A leucine flanked by a serine and a glutamate sits in the middle of the site considered here, a mostly helical and highly charged surface of a stress-response A/B barrel domain-containing protein from leotiomyceta. The binder is a nanobody, numbered sequentially along its chain rather than by an antibody scheme. Nothing below rests on measurement: every structure and every effect is predicted.

Target sequence: MTVVHVVLFRFLPTTTLAQKSSFLREIKTLRHLPCVKDQRLIVGGPSISEPKDVSQGFEFGLVSFHKDRAGLEEYQGSLEHERVASQYIRPIKENVIRFDFEVPEEDEHLVGVLPMLGALAGKQ

Starting nanobody: QVQLQESGGGLVQPGGSLRLSCAASGRLSGDYFTSWFRQAPGKEREFVAVASSRSSRIFYADSVQGRFTVSRDDAKNTVYLQMNSLKPEDTAVYYCAIKELLGGGRSKDYWGQGTQVTVSA

Backbone model:
């Protein structure tokens, strides 16, 4: 079953815009790891939720897709991931929420090849 | 439980070299990362290098790439940071760290106490 990896980031109040930009740039490099399904790793922020306090100070979110639990384990234990975490996350991190789940069999079609079909259609 | 002790810091002139050691007491049961960080006075702690127990690959911060080299002596349970072509900007307290992988995305961190490196004329 496909695993969805969800992470919410709350950064220290002293975090600069340059540090946030570097975090965004570098974490996106992880999408190219073979253990990330179909290069599907999305990071975004700041939160657009209203009222702002419903996000409880979490500014950025990541969603990534992995073939299975072993794929997620390989992602989290990779040297590439550790470089990004150590250099661009740990120095500015205040707190992190992680929520991982398996996609139910009946919903696997929702995470399948649709992005690839969209890319082909966009070339027309 | 692992304890880490850095050594080999000191005063050196620009262009000089130092080798830092990080001795670990005890052994890790799983895969792990070994990292070097540094902190200059009035600045935040910054990444220097990271190596994996699974491979010979090493990543370095851009500011030290080509000048610093990480190596390991498994018999002595020690990791080294060879620092060449030192610059005044390299002046900092240097820390080694280990992140032990526990499975399921869980990990445990170990930190050394740090060793001072000063680069000045």
């Amino acid at each position: 079953m496909t695993v969805v990896h969800v992470v919410l980031f709350r950064f220290l109040p002293t975090t600069t815009l340059a540090q946030k930009s570097s975090f965004l740039r570098e974490i996106k490099t992880l999408r190219h790891l073979p253990c990330v399904k179909d290069q599907r790793l999305i990071v975004g922020g700041p939160s657009i939720s209203e009222p702002k306090d419903v996000s409880q100070g979490f500014e950025f979110g990541l969603v990534s897709f992995h073939k299975d639990r072993a794929g997620l384990e390989e992602y989290q234990g990779s040297l590439e991931h550790e470089r990004v975490a150590s250099q661009y996350i740990r120095p500015i991190k205040e707190n992190v929420i992680r929520f991982d789940f398996e996609v139910p069999e009946e919903d696997e079609h929702l995470v399948g090849v649709l992005p690839m079909l969209g890319a082909l259609a966009g070339k027309q | 439980q692992v304890q880490l002790q850095e050594s080999g810091g000191g005063l050196v002139q620009p262009g000089g070299s130092l080798r830092l050691s990080c001795a670990a007491s005890g052994r890790l049961s799983g895969d792990y990362f070994t990292s070097w960080f540094r902190q200059a006075p009035g600045k935040e702690r910054e990444f220097v290098a990271v190596a994996s127990s699974r491979s010979s690959r090493i990543f370095y911060a851009d500011s030290v790439q080509g000048r610093f080299t990480v190596s390991r002596d498994d018999a002595k349970n020690t990791v080294y940071l060879q620092m060449n072509s030192l610059k005044p900007e390299d002046t900092a307290v240097y820390y080694c760290a280990i992140k032990e992988l526990l499975g399921g995305g869980r990990s445990k961190d170990y930190w050394g106490q740090g060793t001072q490196v000063t680069v000045s004329a």

At the outset, the target's Leu79 is surrounded by the binder's Phe33 from CDR1 and Val50, Ser52, Arg57 and Phe59 from CDR2. Binder Arg57 and Lys99 form salt bridges with target Glu80 and Glu82, respectively. Framework residues Phe37 and Phe47 lie against target Ser86, while the CDR3 backbone hydrogen-bonds to target Glu73 and Arg98. Every swap is in the binder, and each mutant is built on and compared with the incumbent, the best design so far.

## Mutant 1: positions 53, 104 and 109

With asparagine in place of Ser53, glutamine in place of Gly104 and glutamate in place of Asp109, computed binding goes up, and this mutant becomes the incumbent. Position 53 in CDR2 has no stable target contact either way, and position 104 in CDR3 keeps its backbone hydrogen bond to target Glu73. Glu109, also in CDR3, gains a salt bridge with target Arg90. Its extra methylene probably supplies useful reach, though the swap is not tested alone.

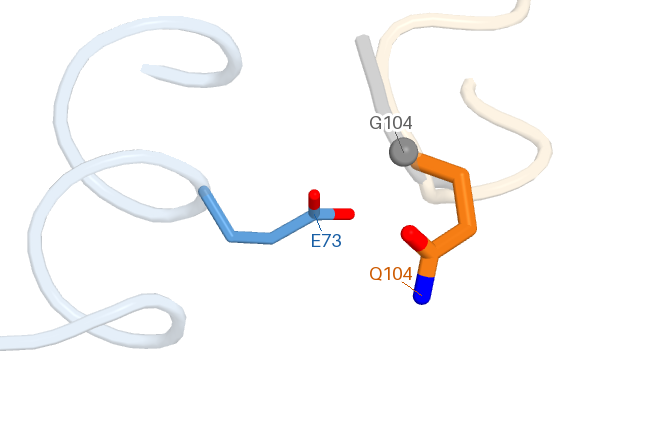
Glutamine (new side chain, orange) in place of Gly104 (old, gray), with target Glu73 (blue). Here and below, any dashes link polar atoms that lie close in one sampled model; the text goes by what most predictions agree on, which may be fewer bonds.

## Mutant 2: positions 50, 99 and 103

Glycine in place of Val50, arginine in place of Lys99 and proline in place of Gly103 are predicted to be severely damaging, and the incumbent stays. No reliable bound structure emerges, so only the old contacts offer clues. Glycine removes a side chain that rests on target Leu79 and Arg83, arginine may not fit where lysine meets target Glu82, and proline restricts CDR3.

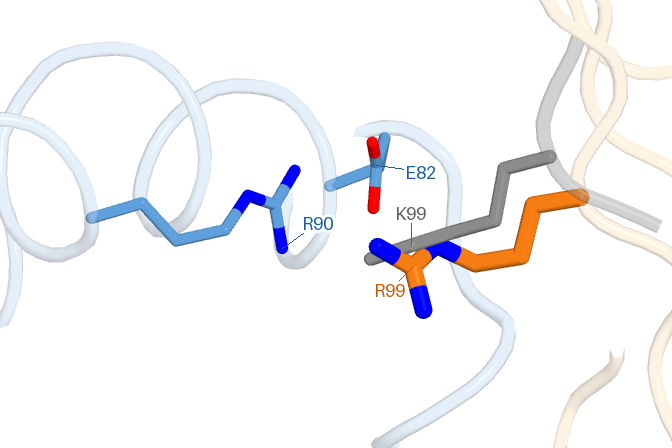
Arginine in place of Lys99, with target Glu82 and Arg90.

## Mutant 3: positions 59, 101 and 109

This mutant has tyrosine in place of Phe59, asparagine in place of Leu101 and leucine in place of Glu109. It is predicted to bind worse and is set aside. Tyr59 keeps the ring's contacts with target Leu79, Glu80 and Arg83, but Asn101 in CDR3 only grazes target Gly77, where leucine sits closely. Leu109 touches target Arg90 without pairing with its charge, and binder Phe37 loses that arginine. The missing salt bridge is a plausible cause.

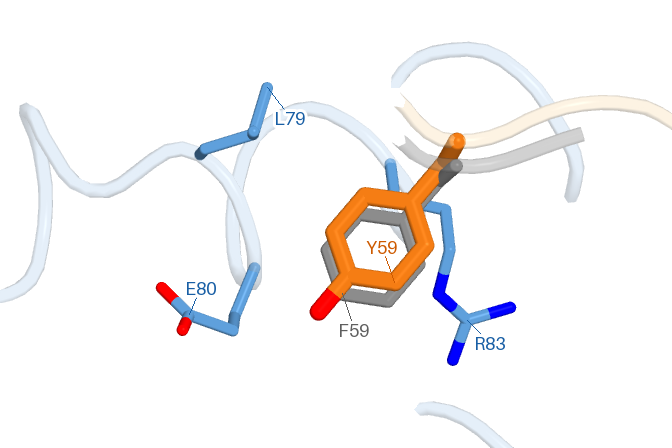
Tyrosine in place of Phe59, with target Leu79, Glu80 and Arg83.

## Mutant 4: positions 57, 59 and 105

Tyrosine in place of Arg57, glutamine in place of Phe59 and aspartate in place of Gly105 are expected to reduce affinity sharply, so none is kept. The mutant cannot be placed on the target with confidence. It gives up both the charge that pairs with target Glu80 and the Phe59 ring over target Leu79, and may also bring an acid near target Glu73.

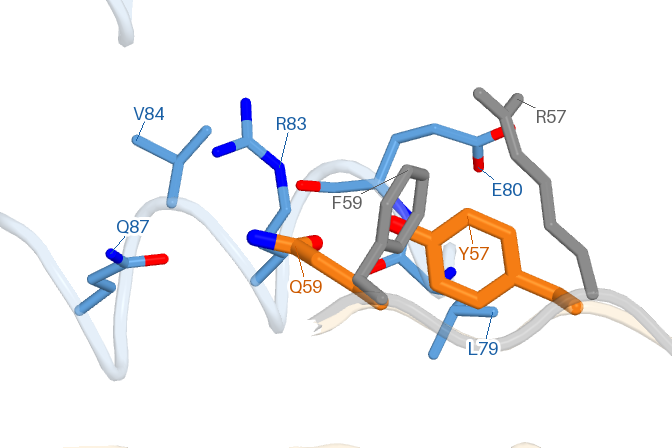
Tyrosine in place of Arg57 and glutamine in place of Phe59, laid onto the incumbent's pose, with target Leu79, Glu80, Arg83, Val84 and Gln87.

## Mutant 5: positions 33, 57 and 99

With aspartate in place of Phe33, methionine in place of Arg57 and histidine in place of Lys99, computed binding goes far down. The incumbent stands, and the mutant's binding mode is uncertain. Phe33 normally spans target Gly77, Ser78, Leu79 and Glu82, a poor setting for a small acid. Methionine and a mostly neutral histidine are also unlikely to replace the salt bridges to the target's glutamates.

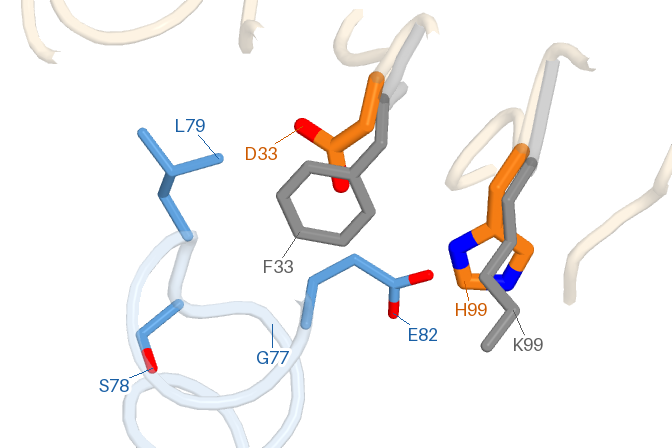
Aspartate in place of Phe33 and histidine in place of Lys99, laid onto the incumbent's pose, with target Gly77, Ser78, Leu79 and Glu82.

## Mutant 6: positions 51, 57 and 59

CDR2 receives tryptophan in place of Ala51, isoleucine in place of Arg57 and aspartate in place of Phe59. The combination is expected to hurt badly and is dropped. Without a dependable model of the complex, one reading is electrostatic: target Glu80 loses its positive partner and gains an acidic neighbor. Tryptophan may also crowd a position where alanine just brushes target Leu79.

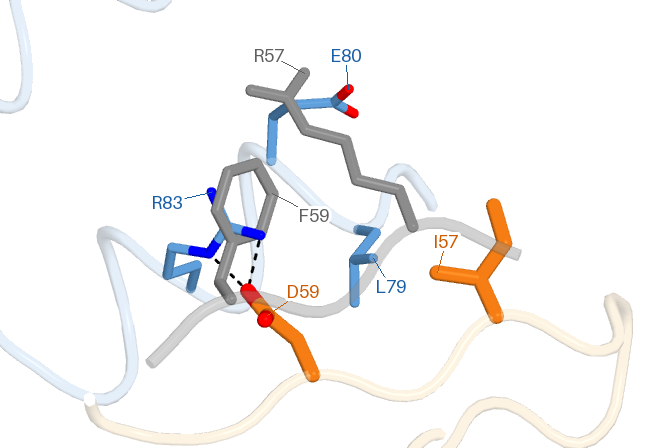
Aspartate in place of Phe59 and isoleucine in place of Arg57, with target Leu79, Glu80 and Arg83.

## Mutant 7: positions 31 and 55

Leucine in place of Asp31 and aspartate in place of Ser55 are together expected to enhance affinity, and both carry forward. Neither old residue engages the target consistently. Now Leu31 in CDR1 covers target Gly77, which binder Leu101 gives up, and Asp55 in CDR2 leans on target Leu79. The added coverage apparently outweighs any repulsion between Asp55 and the nearby target Glu80.

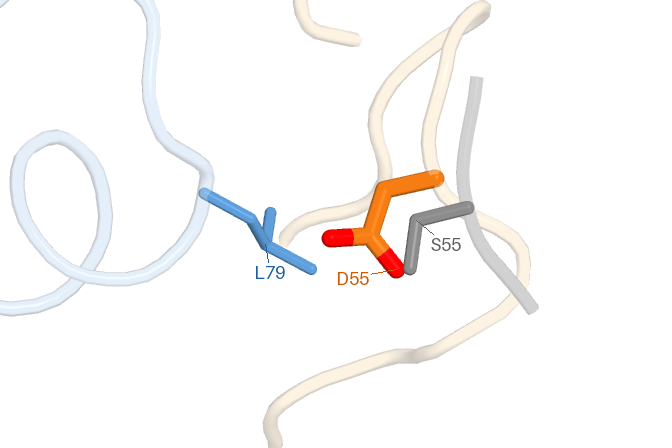
Aspartate in place of Ser55, with target Leu79.

## Mutant 8: positions 28, 100 and 104

The swaps are valine in place of Leu28, glutamine in place of Glu100 and glycine in place of Gln104. The mutant is predicted to bind better and takes over as incumbent. Positions 28 and 100 make no lasting target contact, the restored Gly104 keeps the backbone bond to target Glu73, and binder Lys99 gains close contact with target Glu82. Less negative charge or a better-settled CDR3 could contribute, but the contacts explain little.

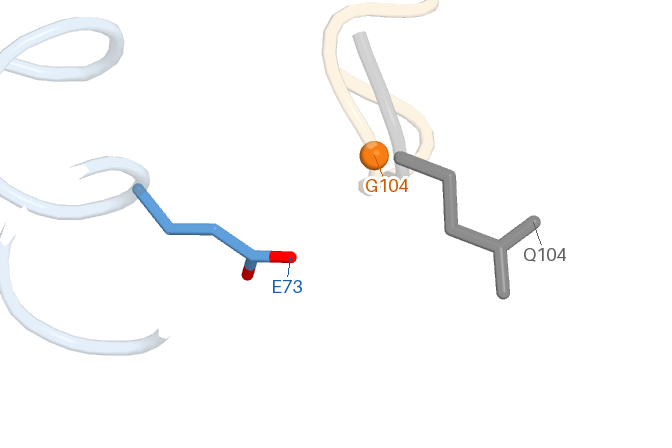
Glycine in place of Gln104, with target Glu73.

## Mutant 9: positions 59 and 103

Isoleucine in place of Phe59 and glutamine in place of Gly103 send computed binding down, leaving the incumbent in place. Ile59 reaches target Leu79 and Arg83 but misses Glu80, suggesting that a branched chain covers less than a flat ring. Gln103 finds no partner, and its neighbor Gly104 loses the hydrogen bond to target Glu73. New contacts from binder Phe47 and Arg57 evidently do not compensate.

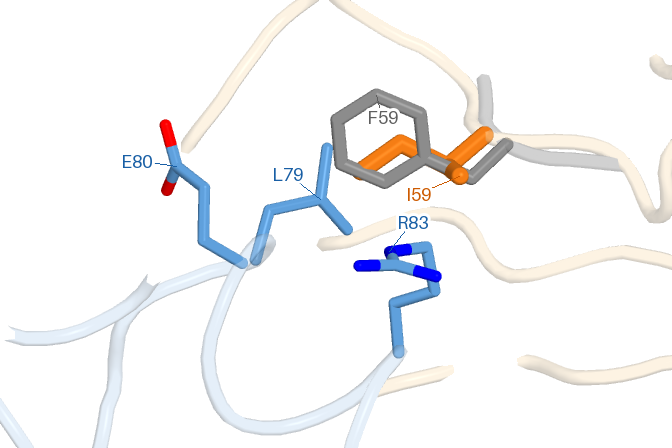
Isoleucine in place of Phe59, with target Leu79, Glu80 and Arg83.

## Mutant 10: positions 29, 58 and 108

Proline in place of Ser29, valine in place of Ile58 and arginine in place of Lys108 are predicted to be tolerated, with no clear change, so the incumbent remains. Of the old residues, only Ile58 even skims the target, at Leu79, which probably explains the indifference. Binder Phe37 loses target Ser86 at no apparent net cost.

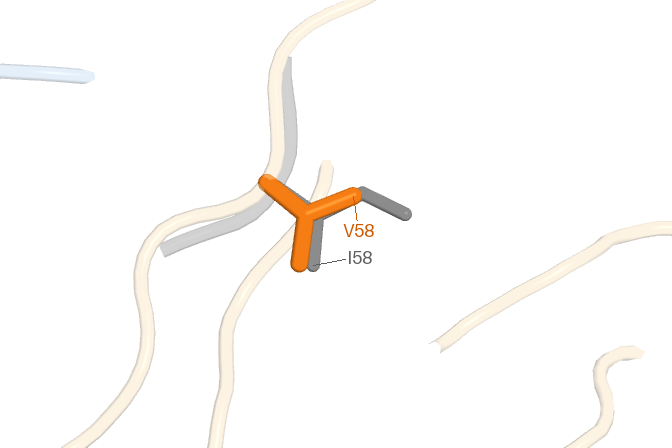
Valine in place of Ile58, with no target residue close enough to draw.

## Mutant 11: positions 33, 55 and 103

A mutant with leucine in place of Phe33, serine in place of Asp55 and leucine in place of Gly103 is predicted to bind much worse and is discarded. It yields no trustworthy complex. Earlier incumbents dock with Ser55, so suspicion falls mainly on the leucines: one may not match the ring's spread over target Gly77, Ser78, Leu79 and Glu82, and the other may distort CDR3.

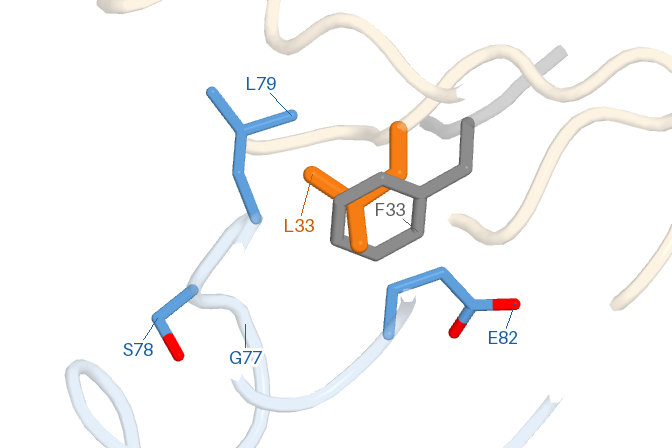
Leucine in place of Phe33, with target Gly77, Ser78, Leu79 and Glu82.

## Mutant 12: positions 57 and 58

Tyrosine in place of Arg57 and proline in place of Ile58 are expected to hurt greatly, and neither is retained. The salt bridge to target Glu80 disappears, and Tyr59 offers only a glancing touch on target Leu79. Binder Lys99 also loosens against target Glu82 and lies near the like-charged target Arg90. Proline may compound the lost charge pair by disturbing the CDR2 backbone.

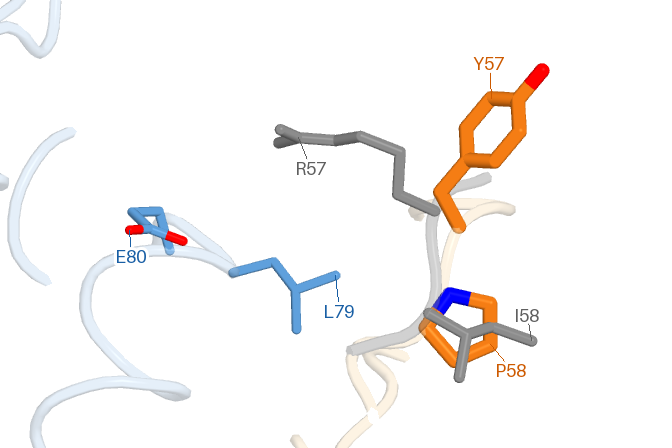
Tyrosine in place of Arg57 and proline in place of Ile58, with target Leu79 and Glu80.

## Mutant 13: positions 55, 101 and 103

With arginine in place of Asp55, phenylalanine in place of Leu101 and arginine in place of Gly103, computed binding goes steeply down, and the incumbent holds. Locally the swaps look attractive: Arg55 bridges to target Glu80, and Phe101 covers target Gly77. However, binder Leu31 loses Gly77, binder Phe37 loses target Ser86 and Arg90, and Arg103 has no stable partner. The local gains may come at the price of a shifted interface.

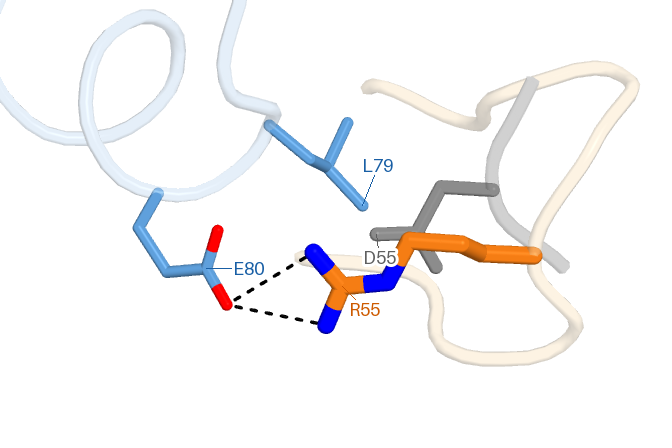
Arginine in place of Asp55, with target Leu79 and Glu80.

## Mutant 14: positions 31, 33 and 50

Serine in place of Leu31, tyrosine in place of Phe33 and leucine in place of Val50 are predicted to be highly damaging and are not adopted. Tyr33 hydrogen-bonds to the target backbone at Gly77, Ser78 and Leu79, and Leu50 adds contact with target Glu82. Yet Ser31 lets go of Gly77, and binder Phe59 loses target Glu80. Extra bulk may crowd the center, and the new hydrogen bonds may barely repay stripping water from the hydroxyl.

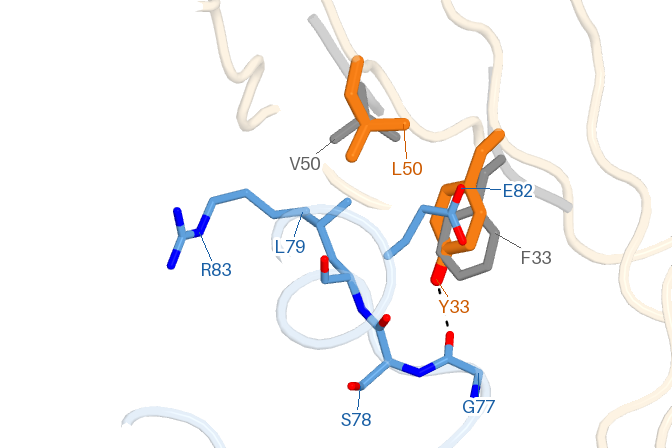
Tyrosine in place of Phe33 and leucine in place of Val50, with target Gly77, Ser78, Leu79, Glu82 and Arg83.

## Mutant 15: positions 59 and 109

Here asparagine in place of Phe59 accompanies tryptophan in place of Glu109. The pair is expected to reduce affinity substantially, so the incumbent continues. Asn59 still meets target Leu79 and Arg83, but misses Glu80 and offers less nonpolar surface. Trp109 trades the salt bridge with target Arg90 for marginal contact, and binder Phe37 loses that arginine too. Both regions probably suffer.

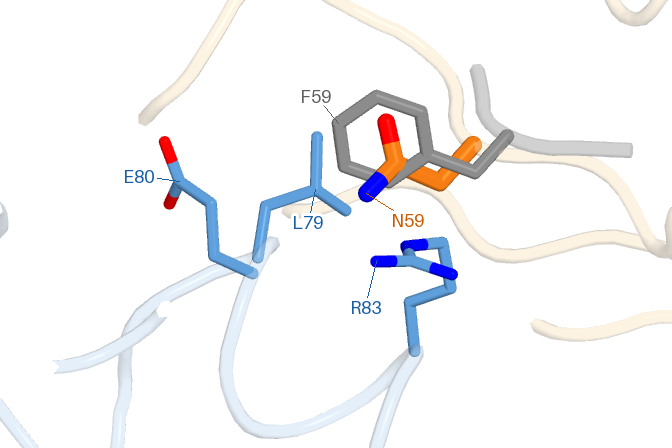
Asparagine in place of Phe59, with target Leu79, Glu80 and Arg83.

## Mutant 16: positions 33, 52 and 59

Threonine in place of Phe33, glycine in place of Ser52 and methionine in place of Phe59 give a mutant predicted to bind far worse, which goes no further. Its placement on the target is unresolved. Since Ser52 has only a faint contact with target Leu79, removing both aromatic walls around that leucine is the likelier cause.

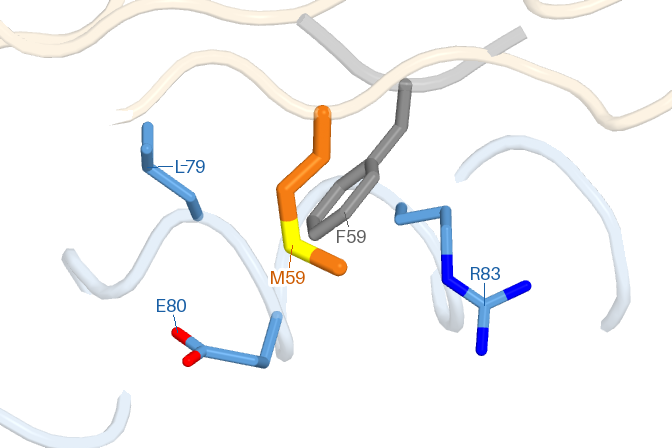
Methionine in place of Phe59, with target Leu79, Glu80 and Arg83.

## Mutant 17: positions 29, 56 and 109

Proline in place of Ser29, proline in place of Ser56 and aspartate in place of Glu109 are expected to hurt, and the incumbent is kept. Positions 29 and 56 stay out of regular contact with the target. Asp109 keeps the charge but loses the bridge to target Arg90, supporting the idea from mutant 1 that length matters. Binder Phe37 also loses target Ser86, and backbone effects of the prolines cannot be excluded.

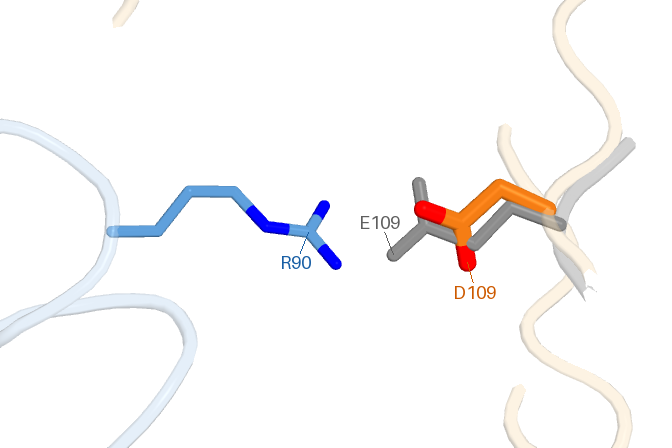
Aspartate in place of Glu109, with target Arg90.

## Mutant 18: positions 57, 101 and 105

With methionine in place of Arg57, glutamine in place of Leu101 and leucine in place of Gly105, computed binding goes down markedly, and the swaps are rejected. Gln101 stays peripheral, while Leu105 gains contacts with target Leu72 and Glu73 and a backbone hydrogen bond to target Arg98. Met57 rests on target Leu79 but cannot pair with Glu80, and binder Lys99 loosens against target Glu82. Added nonpolar contact seems a poor substitute for the salt bridge.

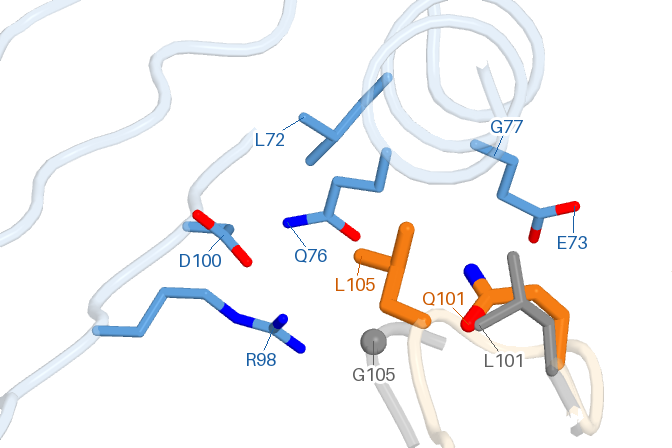
Leucine in place of Gly105 and glutamine in place of Leu101, with target Leu72, Glu73, Gln76, Gly77, Arg98 and Asp100.

## The resulting design

Mutant 8 is the best overall, with a confidently modelled interface and far better predicted binding than the start. It differs from the starting nanobody by Val28, Leu31, Asn53, Asp55, Gln100 and Glu109.

Final sequence: QVQLQESGGGLVQPGGSLRLSCAASGRVSGLYFTSWFRQAPGKEREFVAVASNRDSRIFYADSVQGRFTVSRDDAKNTVYLQMNSLKPEDTAVYYCAIKQLLGGGRSKEYWGQGTQVTVSA

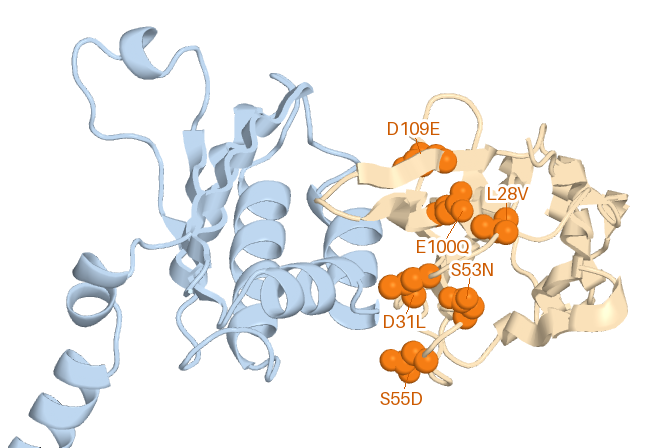
The final complex, with the target pale blue, the binder pale orange and side chains that differ from the start as orange spheres.

The predictions favor a close nonpolar enclosure of target Leu79, built from binder Phe33, Phe59 and a compact Val50, with framework Phe37 and Phe47 farther along the helix. Around it they favor matched charges: binder Arg57 for target Glu80, Lys99 for target Glu82, and the longer acid, Glu109, for target Arg90. At the edge, the favored binder covers target Gly77 with Leu31, adds Asp55 against target Leu79 and keeps a glycine-rich CDR3 whose backbone meets target Glu73.

Because swaps always come in groups, these assignments remain inferences. The predictions disfavor mutants that shrink the central rings or make them polar, neutralize Arg57, shorten or neutralize Glu109, or replace Gly103. They also disfavor gaining a new contact at the expense of the existing enclosure and its salt bridges.